The target is NAD(P)H-quinone oxidoreductase subunit O from Prochlorococcus marinus.

Target sequence: MTDSIPKKPFKKGSLVFVDRENYIKSIEALASDDDLPNYVFEGPGEILSVKDEYAQVRWRRPVPDVWLKLDQLKEYTQ

Starting antibody Fv, with its heavy chain (HC) and light chain (LC) each numbered sequentially: VH: QVQLVQSGAEVKKPGASVKVSCKAFGYNTTGLNIHWVRQAPGQGLEWVGWIKFSNGATNYAQKFQGRVTMTRDTSISTAYMELSRLRSDDTAVYYCARKHFWVPGFDIWGQGTMVTVSS VL: DIQMTQSPSSVSASVGDRVTIACRASESVSPPLNWYQQRPGKAPQLLIYAASSLHSGVPSRFSGSGSGTDFTLTINSLQPEDFATYYCQQVFSLPFTFGGGTKLEIK

Folding the sequences together gives this model.
């Protein structure tokens, strides 16, 4: 059981990246243009707010802040 | 930036089919996800479904399952929506629109195509 | 399907007025809730996405708020070009659904 430790809940200030496997199956990916840049899958993005099943994420690029489902995010560790 | 231009108005009889086109202009059109939304005269907006240019994958609202077919021709950057077994309540303006990831709404719309179904 | 209910269905107002339009979802849809403006004979145009984010080029007199099932669009200091029909839309779950619209008319 290599992954048995509890994961920390995401909160404001958490560093994350988009989990490509969970994202590509999601309604968000299927319903939207394919042009997501690699940096969202590499990270880091910073969580600005958490609401219900979503987090608002800011990327270190001149792009809008975006709401992503929590189950599409992984903790960025550097 | 992407622009969407639709085919012209159509008049059809009940029982016929109609095929509306939506041509995309601009950069990077191969990754588009094209949605179709209709609006009956004096009524609100109704989502019909989408087609993804990259792989032709579709999703249709249950109401239209079995009557709607969406296709695309990537060589001319054009999406199509075909609606079969038309009835008078299919009379509407049919719009194509793009949904963007960064701005998760329909931020680019075609001009609309009026489809009139009358006997 | 998630039903989106807008109120009022129409409103008369004067230039300079503050107008508030409500949108209620039959289930929680926060935050992927959009607002559109549609002028007569034209395609809808995106005003607000994700409940409160202003789309590029939209005047700051427009604002959106709300979460869960209850959302509002507010227009401060109404201008002549704002007389149109307004629609909310959820993009939380399929099928994507729109409110019935609110027609804003000049008094």
């Amino acid at each position: 059981m290599t992954d048995s430790i509890p994961k920390k809940p995401f909160k404001k200030g958490s560093l994350v990246f988009v989990d490509r496997e969970n994202y590509i199956k999601s309604i968000e990916a299927l319903a939207s243009d394919d042009d997501l840049p690699n940096y969202v899958f590499e990270g880091p993005g910073e969580i600005l707010s958490v609401k219900d099943e979503y987090a608002q994420v800011r990327w270190r690029r001149p792009v809008p802040d975006v709401w992503l489902k929590l189950d599409q995010l992984k903790e960025y560790t550097q | 930036q992407v622009q969407l231009v639709q085919s012209g108005a159509e008049v059809k009889k009940p029982g016929a089919s109609v095929k509306v086109s939506c041509k995309a202009f601009g950069y990077n059109t191969t990754g588009l996800n094209i949605h179709w939304v209709r609006q009956a005269p004096g009524q609100g907006l109704e989502w019909v479904g989408w087609i993804k240019f990259s792989n032709g994958a579709t999703n249709y609202a249950q109401k239209f399952q079995g009557r709607v077919t969406m296709t695309r021709d990537t060589s001319i950057s054009t999406a199509y929506m075909e609606l079969s077994r038309l009835r008078s309540d299919d009379t509407a303006v049919y719009y194509c629109a793009r949904k963007h990831f960064w701005v998760p709404g329909f931020d680019i719309w075609g001009q609309g195509t009026m489809v009139t179904v009358s006997s | 399907d998630i039903q989106m209910t807008q109120s009022p269905s129409s409103v008369s107002a004067s230039v300079g007025d503050r107008v508030t339009i409500a949108c209620r979802a039959s289930e929680s849809v926060s935050p992927p809730l959009n607002w559109y403006q549609q002028r007569p004979g034209k395609a809808p145009q995106l005003l607000i996405y994700a409940a409160s984010s202003l789309h590029s080029g939209v005047p700051s007199r427009f604002s959106g708020s709300g979460s869960g099932t209850d959302f509002t669009l507010t227009i401060n200091s109404l201008q002549p070009e704002d007389f149109a029909t307004y629609y909310c839309q959820q993009v939380f779950s399929l099928p994507f659904t729109f409110g019935g619209g609110t027609k804003l008319e000049i008094k």

All structures and binding outcomes here are computed, and none has been measured.

The first design makes HC Asn33→His in CDR-H1 and HC Trp50→Val in CDR-H2, and predicted affinity falls. Histidine adds hydrogen bonds to the backbone of target Ala29 and Ser32, but HC Lys52 loses its own bonds to that stretch. Valine reaches only target Leu30, where tryptophan also covered Ala31. The new bonds seem largely to displace existing ones, and the starting design stays.

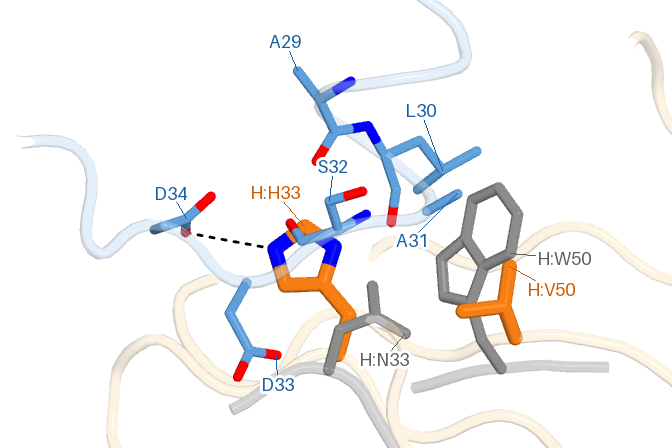
HC Asn33→His and HC Trp50→Val beside target Ala29 to Asp34, with old side chains gray, new ones orange and target residues blue. Dashes in these pictures mark polar contacts in a single prediction; the text follows the consensus of the predictions, so the two can differ.

Combining LC Ser52→Asn in CDR-L2 with LC Phe96→Tyr in CDR-L3 is predicted to be very harmful. The asparagine only grazes target Lys51. Tyrosine keeps phenylalanine's contact with target Ala31 but loses Ile27, while HC Trp102 loses target Leu36 and Pro64. An added hydroxyl may sit poorly against this nonpolar helical surface. Neither mutation is kept.

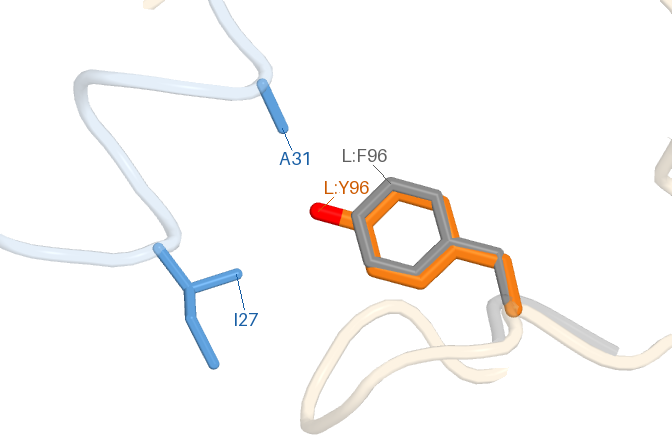
LC Phe96→Tyr with target Ile27 and Ala31.

With HC Thr29→Val in CDR-H1 and HC His100→Thr in CDR-H3, predicted affinity rises. HC position 29 makes no lasting target contact either way. Threonine rests against target Asp33, which histidine only brushed, and neighboring HC Phe101 gains a backbone hydrogen bond to Asp33 and contact with target Val40. A compact side chain may seat the loop well enough to offset HC Arg98's lost salt bridge with Asp33. This becomes the best design so far.

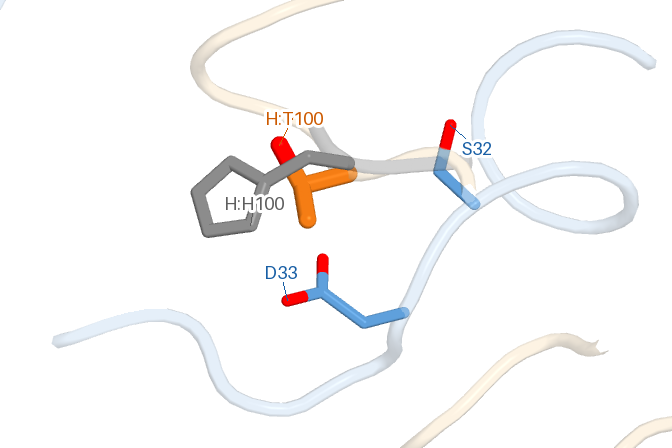
HC His100→Thr with target Ser32 and Asp33.

Next come LC Pro31→Val in CDR-L1 and LC Phe96→Val, which together lower predicted affinity. LC Val31 adds target Lys51 to proline's contacts with Tyr54 and Trp67. LC Val96, however, no longer reaches target Ile27 or Ala31, probably leaving a gap where the ring lay. The pair is dropped.

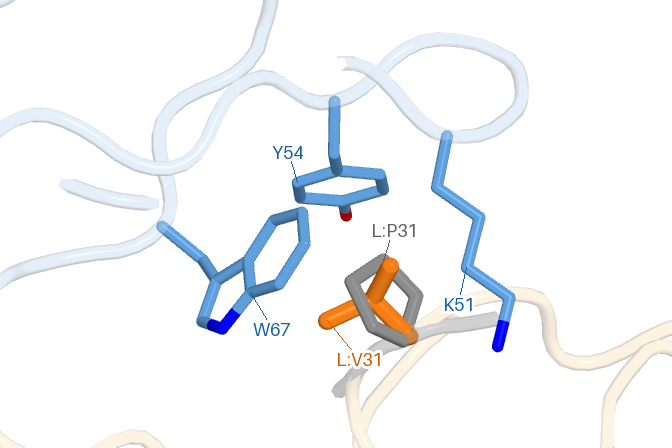
LC Pro31→Val with target Lys51, Tyr54 and Trp67.

HC Thr100→Ser with LC Val91→Thr in CDR-L3 is predicted to be harmful. Serine makes a backbone hydrogen bond to target Ser32 but gives up threonine's packing against Asp33, and HC Phe101 loses its bond to that aspartate. LC position 91 has no stable target contact before or after. Threonine's extra methyl group may help position the loop, and the best design so far stands.

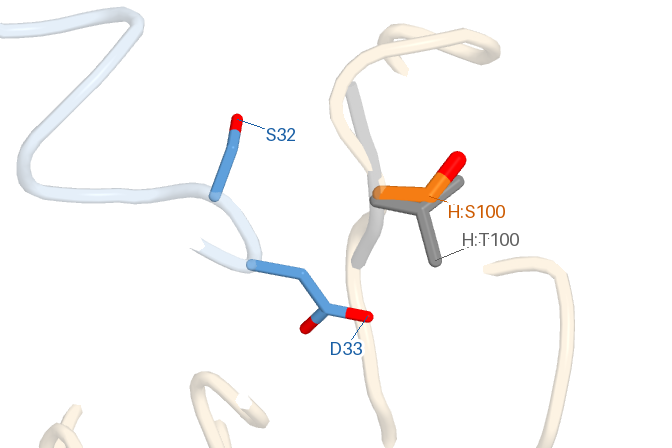
HC Thr100→Ser with target Ser32 and Asp33.

When HC Phe101→Gln is paired with LC Ser30→Met in CDR-L1, predicted affinity falls sharply. Phenylalanine lay among target Tyr23, Leu36, Val40, Val66 and Leu68, whereas polar glutamine touches only Glu28. Methionine trades serine's hydrogen bond to target Asp52 for packing against Lys51 and Asp52. Vacating the hydrophobic patch is the likelier cost, and both mutations are discarded.

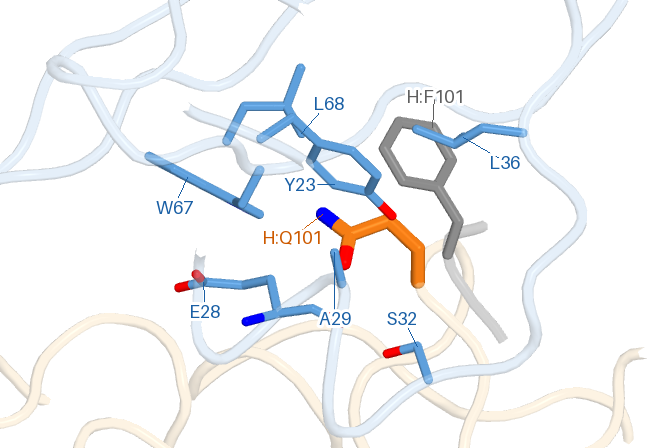
HC Phe101→Gln with target residues including Tyr23, Glu28, Leu36 and Leu68.

HC Gly105→Ala in CDR-H3 plus LC Pro32→Lys in CDR-L1 is predicted to be slightly helpful. Lysine keeps proline's contact with target Tyr54 and also reaches Glu28, whose negative charge should suit it. Alanine, like glycine before it, has no persistent target contact, so any contribution is presumably indirect. Both mutations are carried forward.

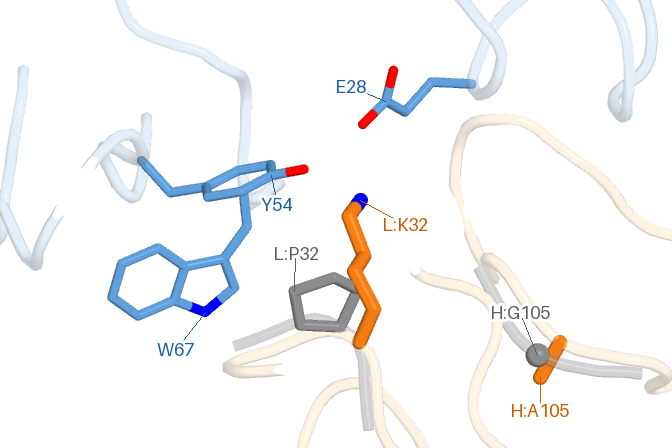
LC Pro32→Lys and HC Gly105→Ala with target Glu28, Tyr54 and Trp67.

Two CDR-H1 mutations, HC Gly31→His and HC His35→Tyr, bring a large fall in predicted affinity. HC His31 touches target Asp35 but lacks glycine's backbone hydrogen bond with Asp34. Tyrosine preserves the contacts with target Ala31, yet HC Asn33 and HC Lys52 both lose their bonds to the backbone of target Leu30. The added bulk may shift this polar network. The design is set aside.

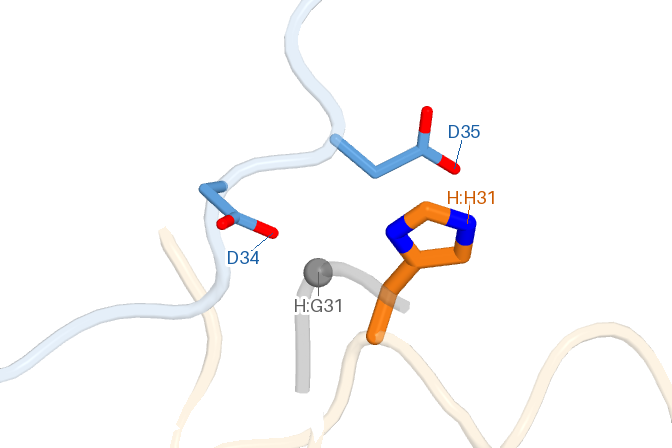
HC Gly31→His with target Asp34 and Asp35.

HC Asn33→Tyr with HC Phe101→Ile is predicted to be very harmful. The complex cannot be modelled reliably, so there are no new contacts to interpret. Asparagine had bonded to the backbone of target Leu30 and phenylalanine had filled the hydrophobic patch, so disturbing both may remove too much support. Neither change is retained.

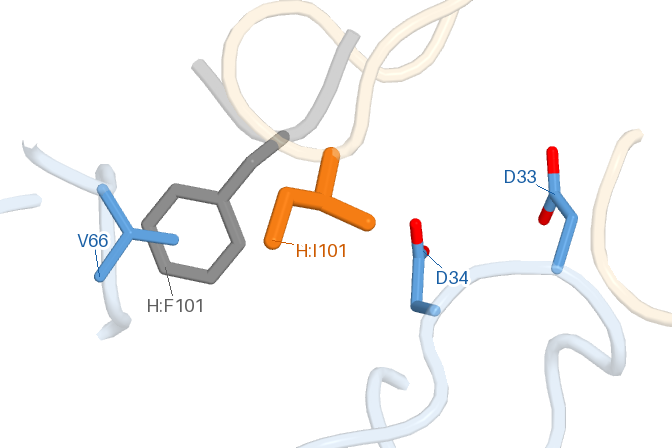
HC Phe101→Ile near target Asp33, Asp34 and Val66, with the old binder laid onto the new pose.

HC Asn28→Gly in CDR-H1 is then combined with LC Pro31→Val, and predicted affinity rises. Valine keeps target Trp67 and exchanges Tyr54 for Lys51, while LC Ser30 picks up Tyr54. Neither residue at HC position 28 holds on to the target, but HC Thr100 and HC Phe101 gain backbone hydrogen bonds to target Ser32. Both mutations join the best design so far. The result suggests that LC Phe96→Val was the liability when LC Val31 appeared earlier, though no design isolates it.

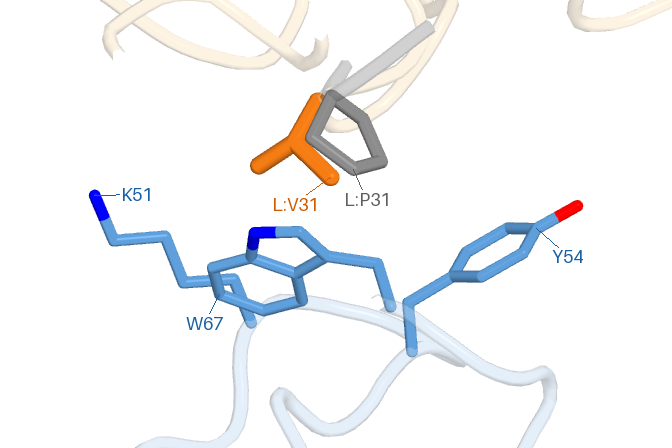
LC Pro31→Val beside target Lys51, Tyr54 and Trp67.

After HC Asn33→Val and the CDR-H3 mutation HC Trp102→Tyr, predicted affinity falls steeply. Valine still touches target Ala31 and Ser32, but its side chain cannot hydrogen bond to Leu30. Tyrosine gains a hydrogen bond to target Tyr39 while losing tryptophan's contacts with Val40 and Trp59. The smaller ring probably covers this hydrophobic surface less well, and the pair is rejected.

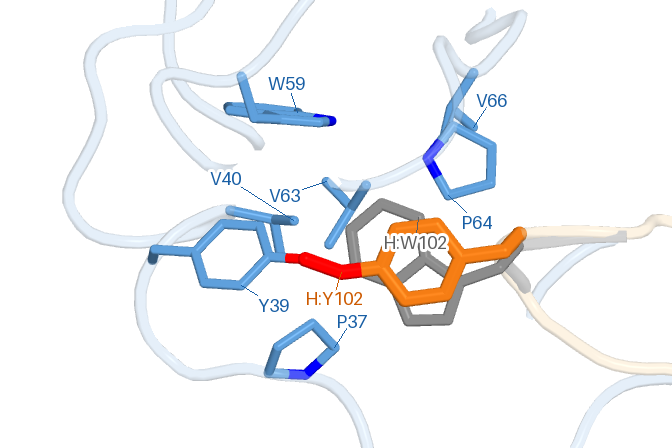
HC Trp102→Tyr with target Pro37, Tyr39, Val40, Trp59, Val63, Pro64 and Val66.

In CDR-H2, HC Lys52→Ile with HC Ser54→Asp is predicted to be strongly harmful. Lysine bonded to the backbone of target Ala29, Leu30 and Ser32 and formed a salt bridge with Asp34, whereas isoleucine merely skims Leu30. Aspartate replaces serine's hydrogen bond to Asp34 with a nearby negative charge. Attraction has likely turned into repulsion, so the best design so far is unchanged.

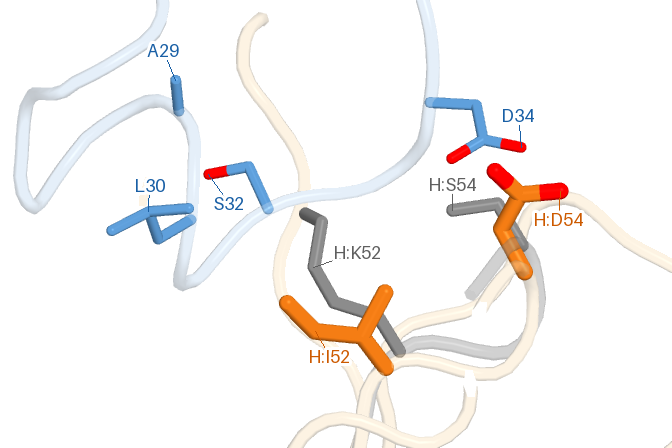
HC Lys52→Ile and HC Ser54→Asp with target Ala29, Leu30, Ser32 and Asp34.

A design with HC Gly31→Phe and LC Ser30→Leu has lower predicted affinity. Phenylalanine keeps the backbone bond with target Asp34 and adds contact with Asp35. Leucine keeps target Tyr54 and adds Asp52, although LC Val31 loses Lys51. These contacts, mostly gains, do not explain the fall. Neither mutation is adopted.

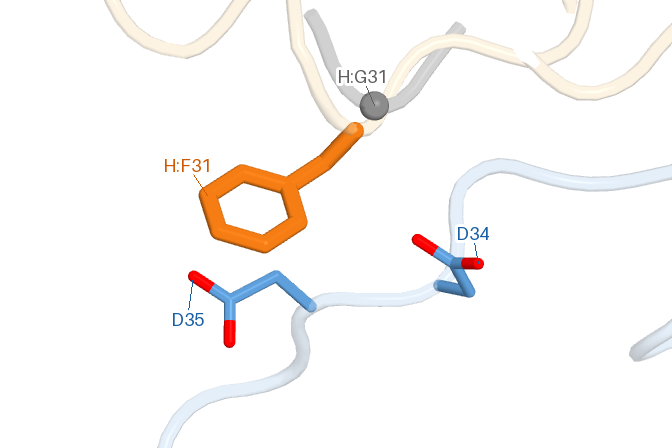
HC Gly31→Phe with target Asp34 and Asp35.

Pairing HC Asn33→Tyr with LC Val31→Ala is predicted to be very harmful. Tyrosine stays against target Ala31 and Ser32 without asparagine's bond to Leu30, and HC His35 and HC Trp50 lose packing nearby, perhaps through crowding. Alanine appears too short to hold valine's contacts with target Lys51 and Trp67. Both are left behind.

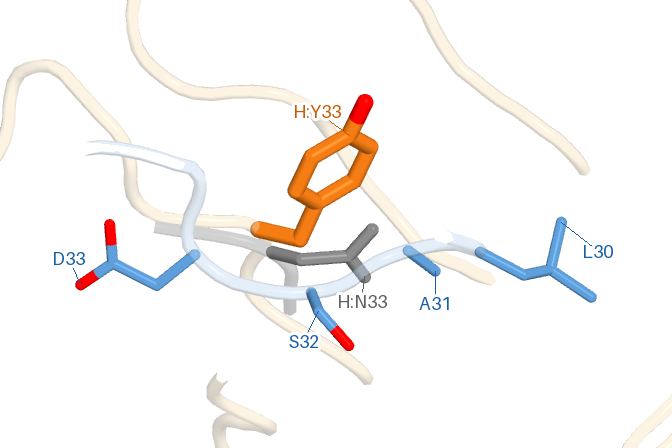
HC Asn33→Tyr with target Leu30 to Asp33.

With HC Asn33→Leu and LC Val31→Trp, predicted affinity falls a long way. No dependable model of the complex emerges, so the cause is uncertain. Leucine lacks the amide that bonded to target Leu30, and tryptophan may be too large for valine's place beside target Lys51 and Trp67. This pair is also dropped.

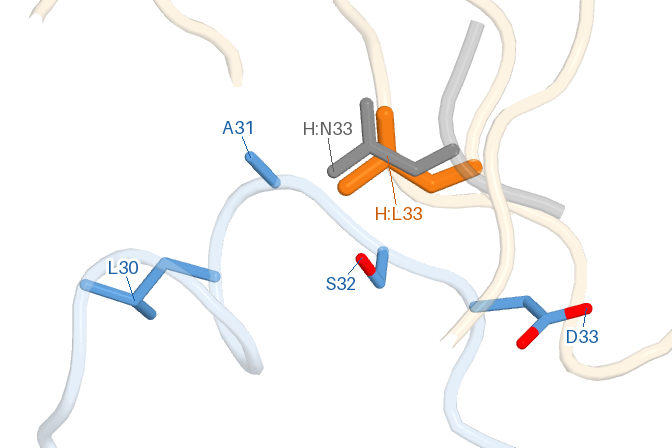
HC Asn33→Leu with target Leu30 to Asp33.

The best design overall carries HC Asn28→Gly, HC Thr29→Val, HC His100→Thr, HC Gly105→Ala, LC Pro31→Val and LC Pro32→Lys. Its predicted affinity is far above that of the start, and its interface is modelled with confidence.

Final sequence: VH: QVQLVQSGAEVKKPGASVKVSCKAFGYGVTGLNIHWVRQAPGQGLEWVGWIKFSNGATNYAQKFQGRVTMTRDTSISTAYMELSRLRSDDTAVYYCARKTFWVPAFDIWGQGTMVTVSS VL: DIQMTQSPSSVSASVGDRVTIACRASESVSVKLNWYQQRPGKAPQLLIYAASSLHSGVPSRFSGSGSGTDFTLTINSLQPEDFATYYCQQVFSLPFTFGGGTKLEIK

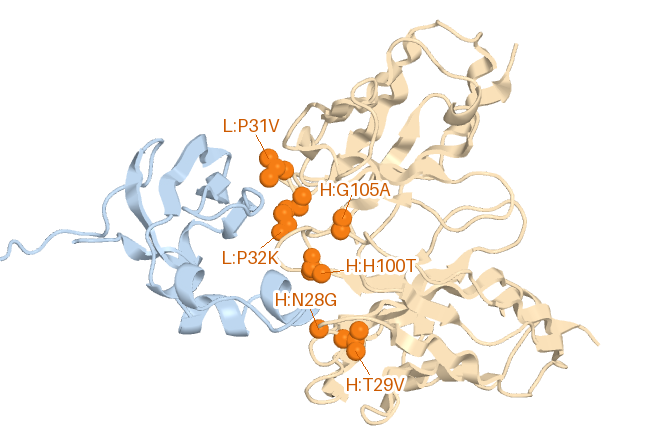
The whole final complex, with the target pale blue, the binder pale orange and side chains that differ from the start as orange spheres.

Because mutations came in pairs, preferences at single positions are inferences. The predictions favor large aromatic side chains on the target's hydrophobic surfaces: HC Phe101 against Tyr23, Leu36, Val66 and Leu68, HC Trp102 across the patch that includes Val40 and Trp59, and HC Trp50 and LC Phe96 beside Ala31.

Along target Ala29 to Asp34, they favor well-placed hydrogen bonds from HC Asn33, HC His35, HC Ser54 and the backbone of HC Gly31, with compact HC Thr100 against Asp33 and positive HC Lys52 facing Asp34. In CDR-L1, they favor small LC Ser30, medium-sized nonpolar LC Val31, and LC Lys32, which forms a salt bridge with target Glu28 in the final model. They argue against shrinking the aromatic anchors or making them more polar, replacing HC Asn33, adding bulk at HC Gly31 or LC Ser30, and placing a negative charge beside target Asp34.